The binder covers a largely helical surface, together with the adjoining loops, on a helix-hairpin-helix DNA-binding motif class 1 domain-containing protein from Thioalkalivibrio. This surface is rich in acidic side chains, with a few hydrophobic and basic ones among them. The binder is an antibody Fv made of VH and VL chains, and numbering runs sequentially along each chain shown.

Target sequence: MALGLSLGSPVTAGEQVPVNVNSAPLEELVTLSNVGEVTARAILEHREEHGDFESVQALTEVSGIGERTVEMNLDRIELE

Starting design: VH: EVTLKESGPALVKPTQTLTLTCTFSGFSLATGGKGGGWIRQPPGKALEWLANIYRRDRKAYNPSLKNRLTISKDTSKNQVVLTMTNMDPVDTATYYCARVKLETFDVWGQGTMVTVSS VL: DIQMTQSPSSLSASVGDRVTITCLASEDILSFLAWYQQKPGKAPKLLIYAADDLQSGVPSRFSGSGSGTDYTLTISSLQPEDFATYYCQQYFKEPPTFGGGTKVEIK

Predicted structure:
Amino acid sequence: MALGLSLGSPVTAGEQVPVNVNSAPLEELVTLSNVGEVTARAILEHREEHGDFESVQALTEVSGIGERTVEMNLDRIELE
Amino acid sequence: EVTLKESGPALVKPTQTLTLTCTFSGFSLATGGKGGGWIRQPPGKALEWLANIYRRDRKAYNPSLKNRLTISKDTSKNQVVLTMTNMDPVDTATYYCARVKLETFDVWGQGTMVTVSS
Amino acid sequence: DIQMTQSPSSLSASVGDRVTITCLASEDILSFLAWYQQKPGKAPKLLIYAADDLQSGVPSRFSGSGSGTDYTLTISSLQPEDFATYYCQQYFKEPPTFGGGTKVEIK
């Protein structure tokens, strides 16, 4: 998909860079707002135990991630 | 019980390409949710990470060796394969494959010694 | 790359001793640290992950601690089978990197 939504805008360090929650390593996962080491590890555990997140809302199945955390990161979360 | 076994040549000549295969038993690369990786250890020296391949086929390589390494996964054969080009005597080491669990290496193969000499 | 400095490089201790091995990271690794045991001629074995979580099947005399850049592996009462080389490994940033190893010898 080449919609160019973020192409012409400056990206500040770590805050606007997309994070693919189904493939990102720990160092990228911890850049999400309200996601620290414990929650990043829980995301990895979900990927190993349950496979891909099928929707952005499915992130709330992870301990430590509620609707507020998903809402705070909506513009950065990718599934593909 | 999960076991991993490396296979490949014990001796290669300088400049040749090394291909190593890791076969998983007791765990499915297709459905098990975990990846594979390769680590080497020169005789008497520390461990050096080479490459990982993850569940979704994301690949990560040691940046000092990136242009020489290729990792792939054949889920139909339950194998992870490493190719390393332009071998040199300094690459003489025991090569281990390992299962990648939560970014750690929780199960290791027995290792295979690869000697690079004229 | 994150450098891992392990100390001491070797030590000798008696059965029953408390043994402490340290691992220093060149930057904060957020407790994403593993410890491995390697016996001569064998592959490494995962002992501890996430700095202080014990891998299944590992004896309770092994423990990990630390945060930030400073981490420690402790063997509370050294047994003859603990003669080995121990490695730390950070897995916070790619490339994952290992310490230089600590060889534990039984007196």

All structures and binding effects here are computed, so experiments might tell a different story. Each design makes one mutation in the baseline, meaning the best design so far, and is compared with it. Binder residues carry a VH or VL label.

## Design 1: VH G33E

VH G33, in CDR-H1, only grazes target E48. What happens when G33E gives it an acidic side chain?

Prediction: The mutation is expected to reduce affinity sharply, and the starting design remains the baseline. No reliable bound structure emerges. A glutamate may be repelled by target E48, or the loop may need the small size and backbone freedom of glycine.

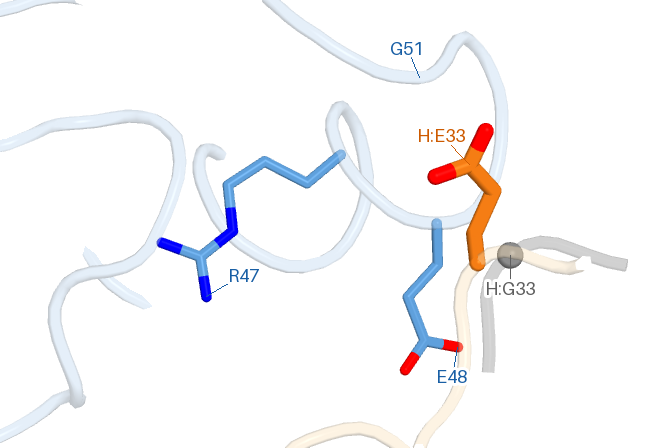
VH G33E near target R47, E48 and G51, with the old residue in gray, the new one in orange and the target's residues in blue. Each close-up shows one of several predicted models, with close polar atoms joined by dashes; the description keeps to bonds found in a majority of the models.

## Design 2: VH L102M

In CDR-H3, VH L102 rests against target L44, E45 and E48, and its backbone forms a hydrogen bond with that same E48. How does the longer, unbranched side chain of L102M fare?

Prediction: The predicted effect is about neutral, so leucine stays. Methionine keeps the same packing and backbone hydrogen bond, while elsewhere VL E94 comes near the like charge of target E27. A flexible hydrophobic residue of similar volume can apparently do the same job.

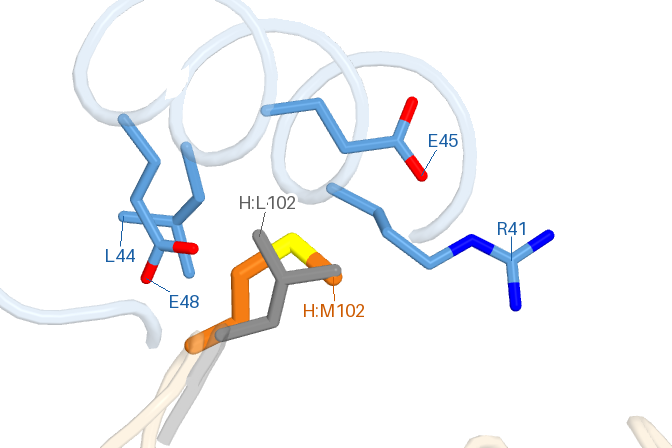
VH L102M beside target R41, L44, E45 and E48.

## Design 3: VL F32W

The ring of VL F32, in CDR-L1, lies against target L26 and E37. What does enlarging it with F32W do?

Prediction: The predicted effect is strongly negative, and the baseline is unchanged. The binder cannot be placed on the target with confidence. One plausible reading is that the fused rings of tryptophan do not fit the space that phenylalanine occupies.

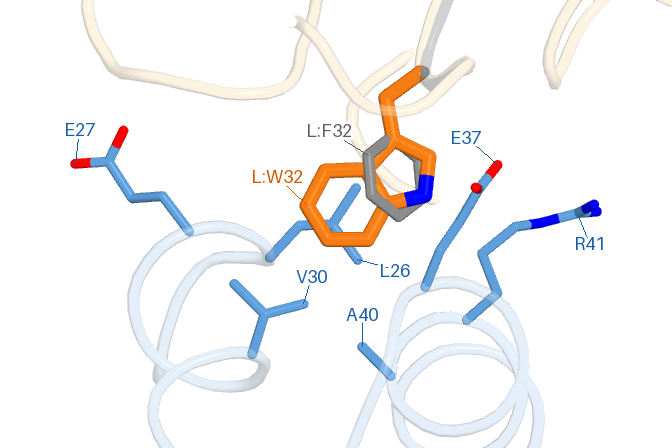
VL F32W among target L26, E27, V30, E37, A40 and R41.

## Design 4: VL S31N

The neighboring VL S31 makes only marginal contact with target E37. What follows when S31N trades its hydroxyl for an amide?

Prediction: This mutation is expected to enhance affinity, and it joins the baseline. Asparagine sits against target E37 and forms a hydrogen bond with it, probably because it reaches farther than serine. The design comes out ahead even though VL E94 is now close to the acidic target E27.

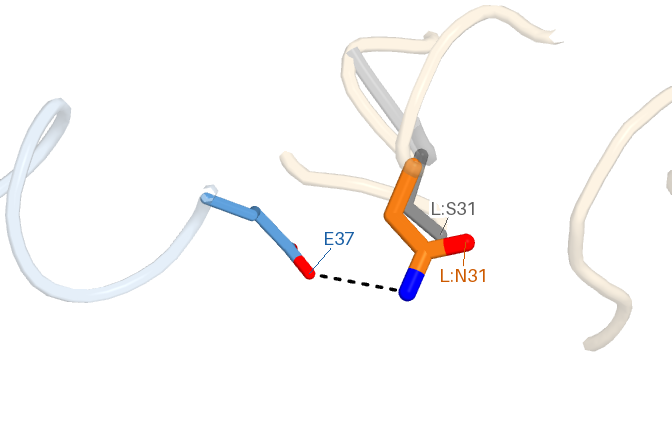
VL S31N next to target E37.

## Design 5: VL N31H

VL N31 now touches target E37 and hydrogen-bonds to it. Does the imidazole ring introduced by N31H change the picture?

Prediction: Affinity is expected to stay about the same, and the baseline keeps asparagine. Histidine preserves both the contact and the hydrogen bond. This suggests that a donor able to reach the carboxylate matters more here than its exact shape.

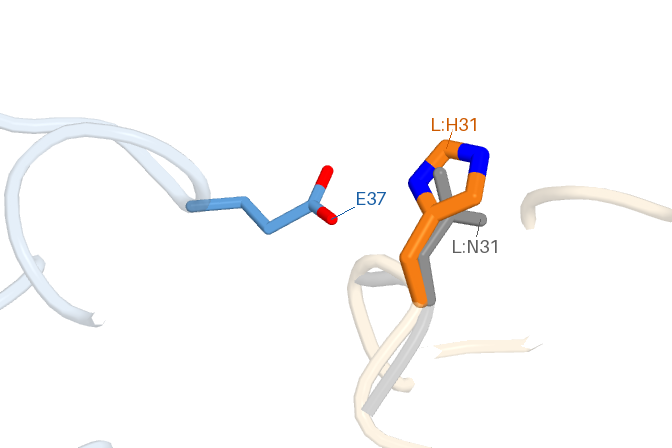
VL N31H alongside target E37.

## Design 6: VH R56K

VH R56, in CDR-H2, contacts target loop residues N22 and D52 and forms a salt bridge with the latter. How does R56K, which swaps one positive side chain for another, compare?

Prediction: A large reduction in affinity is expected, so the mutation is set aside. Lysine retains the contact and salt bridge with target D52 but no longer touches target N22, and VH R55 loses a hydrogen bond to that residue's backbone. The like-charge approach of VL E94 to target E27 also disappears. The lost hold on target N22 is the likeliest cost, one that keeping the charge does not offset.

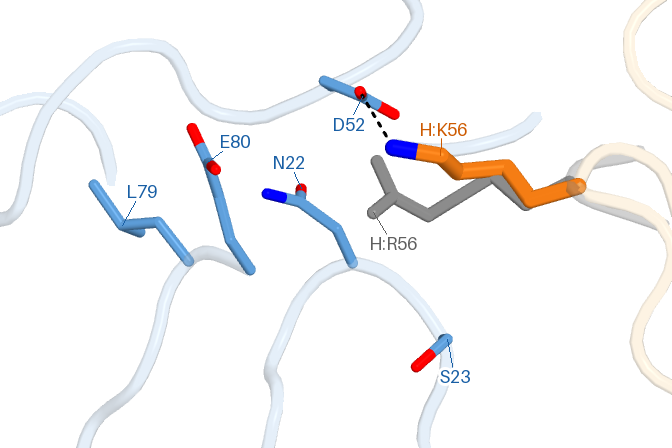
VH R56K with target N22, S23, D52, L79 and E80.

## Design 7: VL F32G

VL F32G removes the side chain that meets target L26 and E37. How does the interface respond?

Prediction: The mutation is expected to reduce affinity greatly, and phenylalanine is retained. The modelled complex is too uncertain to read contacts from. Glycine presumably leaves a gap beside target L26 and may also loosen CDR-L1.

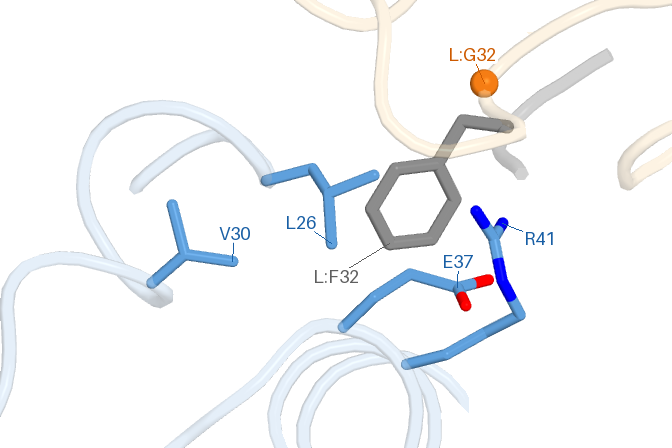
VL F32G near target L26, V30, E37 and R41.

## Design 8: VL K93Q

In CDR-L3, VL K93 leans against target E27. What is the effect of K93Q, which keeps a long polar side chain but makes it neutral?

Prediction: The predicted effect is negative and large, leaving the baseline as it is. No dependable binding arrangement is found. Although the lysine makes no salt bridge in the model, its charge may ease the approach to target E27, particularly with the acidic VL E94 next door.

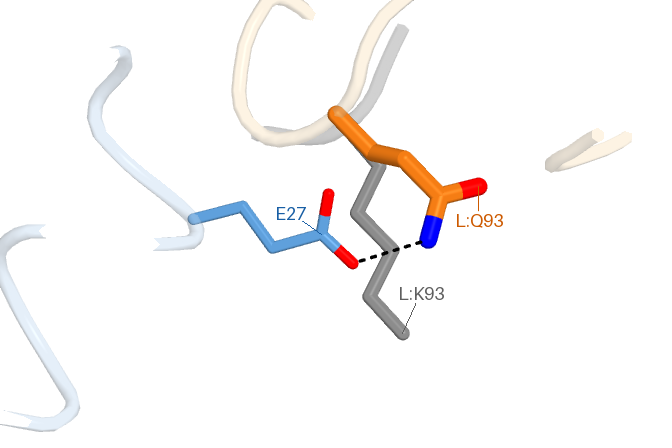
VL K93Q beside target E27.

## Design 9: VH R56L

VH R56 still touches target N22 and pairs with target D52. What if R56L puts a branched hydrocarbon there?

Prediction: Expected affinity falls steeply, and leucine is not adopted. The binder's position on the target is left unresolved. A leucine side chain cannot form hydrogen bonds, which likely makes it a poor partner for these polar loop residues.

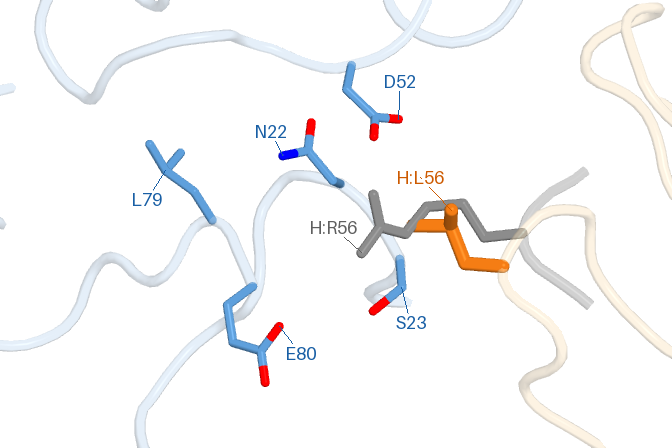
VH R56L near target N22, S23, D52, L79 and E80.

## Design 10: VL F32Y

VL F32Y adds a hydroxyl to the ring that contacts target L26 and E37. What does that addition do?

Prediction: It is expected to reduce affinity by a wide margin, so the baseline holds. There is no trustworthy complex to inspect, but the hydroxyl may crowd its neighbors or be buried without a partner. Together with tryptophan and glycine, tyrosine points to a site closely matched to phenylalanine.

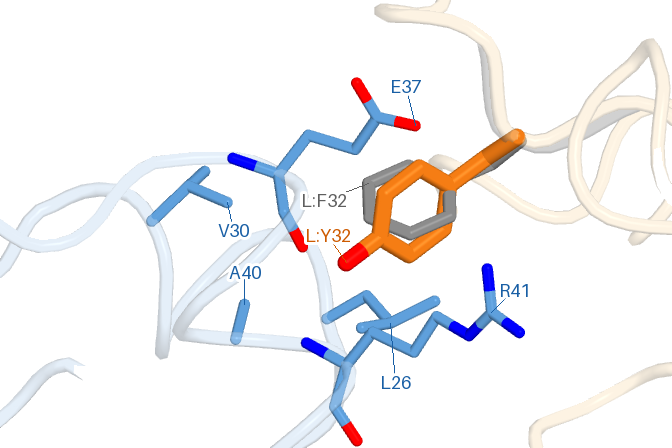
VL F32Y laid onto the earlier design's pose, with target L26, V30, E37, A40 and R41.

## Design 11: VH L102Y

VH L102 lies along the target helix at L44, E45 and E48, with its backbone bonded to the last of these. How does an aromatic residue, introduced by L102Y, perform there?

Prediction: The predicted effect is heavily negative, and leucine again stays. No convincing docked structure results. Since methionine is tolerated, the likely difficulty is the rigid bulk or polar tip of tyrosine, which could displace the loop and its backbone hydrogen bond.

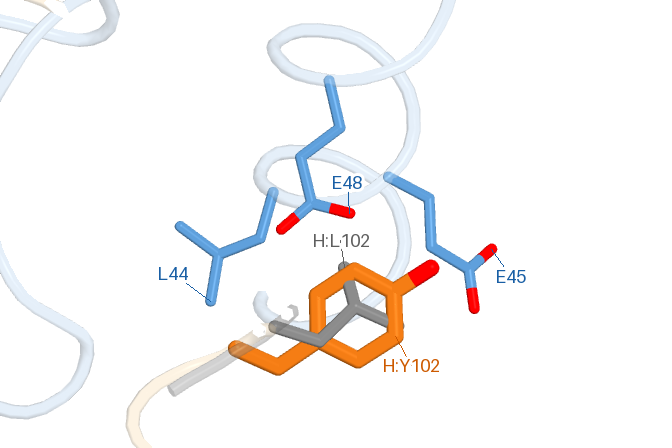
VH L102Y with target L44, E45 and E48.

## Design 12: VH K101R

VH K101, also in CDR-H3, just brushes target E48. What comes of replacing its amine with a guanidinium group in K101R?

Prediction: The predicted effect is positive, and the new baseline carries VH K101R along with VL S31N. Arginine's contact with target E48 is just as faint, so the contacts do not explain the gain.

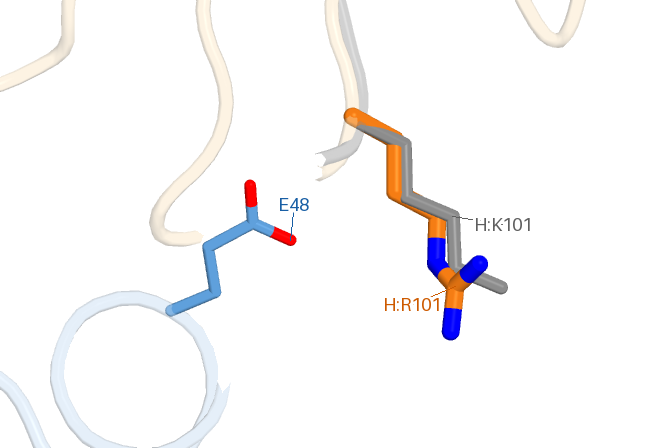
VH K101R near target E48.

## Design 13: VH R56Y

In this baseline, VH R56 contacts target N22, S23 and D52 and keeps its salt bridge to the aspartate. What happens with R56Y, which offers a ring and a hydroxyl?

Prediction: Tyrosine is expected to reduce affinity severely and is not carried forward. How this variant would sit on the target is unclear. Its hydroxyl can form hydrogen bonds, but the stiff ring may hold it in the wrong place or crowd the loops.

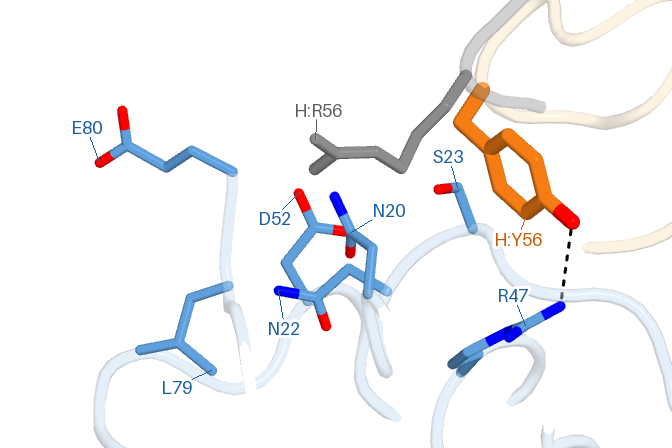
VH R56Y among target N20, N22, S23, R47, D52, L79 and E80.

## Design 14: VH R56N

VH R56N replaces the same arginine, with its contacts to target N22 and S23 and its salt bridge to target D52. How does a short, neutral amide fare?

Prediction: The mutation is expected to enhance affinity, and it enters the baseline. Asparagine hydrogen-bonds to the backbone of target N22 and to target D52, which it also rests against. Engaging both loops through a compact polar group probably separates it from lysine, leucine and tyrosine.

Nearby contacts shift too, and may contribute. VH R55 trades its hydrogen bond to the target backbone at N22 for one at E48 and moves clear of the like charge of target R47. VH R58 settles against target S23 but approaches target R47, while VH K34 loses its salt bridge with target E48.

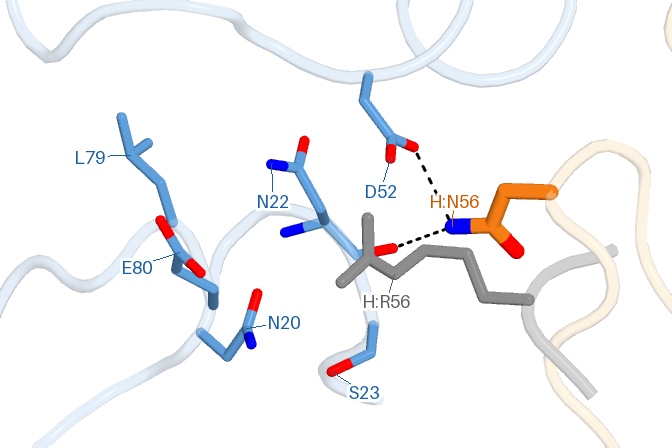
VH R56N with target N20, N22, S23, D52, L79 and E80.

## Design 15: VL F92R

VL F92, in CDR-L3, covers target L26, E27 and V30 and shares a backbone-to-backbone hydrogen bond with that glutamate. What does F92R achieve by bringing a positive charge to this spot?

Prediction: The predicted effect is very negative, and the baseline stands. The binder has no well-defined placement. Any attraction to target E27 is probably outweighed by the loss of the ring covering the hydrophobic target L26 and V30.

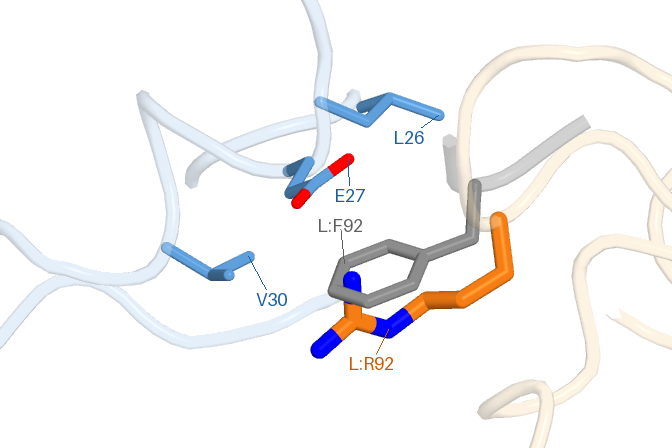
VL F92R beside target L26, E27 and V30.

## What the predictions favor

Design 14 is the best overall. It combines VL S31N, VH K101R and VH R56N, which together are expected to enhance affinity greatly over the starting design, and its interface is modelled with confidence.

Final design: VH: EVTLKESGPALVKPTQTLTLTCTFSGFSLATGGKGGGWIRQPPGKALEWLANIYRNDRKAYNPSLKNRLTISKDTSKNQVVLTMTNMDPVDTATYYCARVRLETFDVWGQGTMVTVSS VL: DIQMTQSPSSLSASVGDRVTITCLASEDILNFLAWYQQKPGKAPKLLIYAADDLQSGVPSRFSGSGSGTDYTLTISSLQPEDFATYYCQQYFKEPPTFGGGTKVEIK

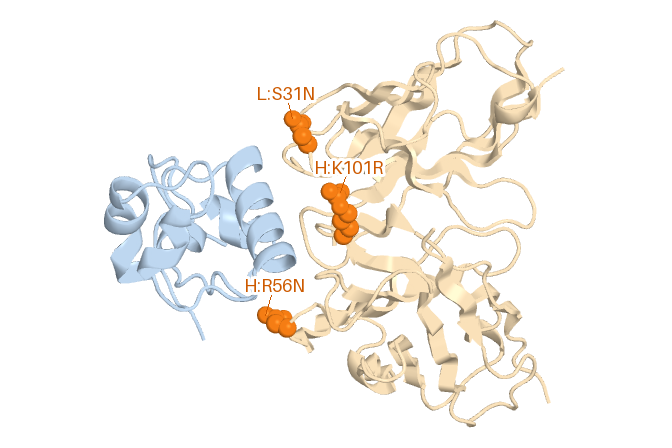
The whole final complex, with the target in pale blue, the binder in pale orange and the side chains that differ from the start as orange spheres.

The predictions favor close hydrophobic cover of two target patches. Around target L26 and V30, this means phenylalanine at VL 32 and VL 92, alongside VL L30, VL Y91 and VH E103, which are not varied here. Against target L44, E45 and E48, it means leucine or methionine at VH 102, with its backbone hydrogen bond intact.

Around these patches, they favor well-placed polar groups: asparagine or histidine at VL 31 for target E37, and asparagine ahead of arginine at VH 56 to link target N22 and D52. Lysine is preferred to glutamine at VL 93, and arginine to lysine at VH 101. The modelled interface also includes hydrogen bonds from VH R55 and VH R58 to the target backbone and a salt bridge from VL D53 to target R41, though no mutation tests them.

The predictions argue against glutamate at VH 33, enlarging or removing the ring at VL 32, tyrosine at VH 102, arginine at VL 92, and lysine, leucine or tyrosine at VH 56. Even on this acidic surface, positive charge alone is not enough: the predictions favor side chains whose shape and hydrogen bonds suit their own part of the target.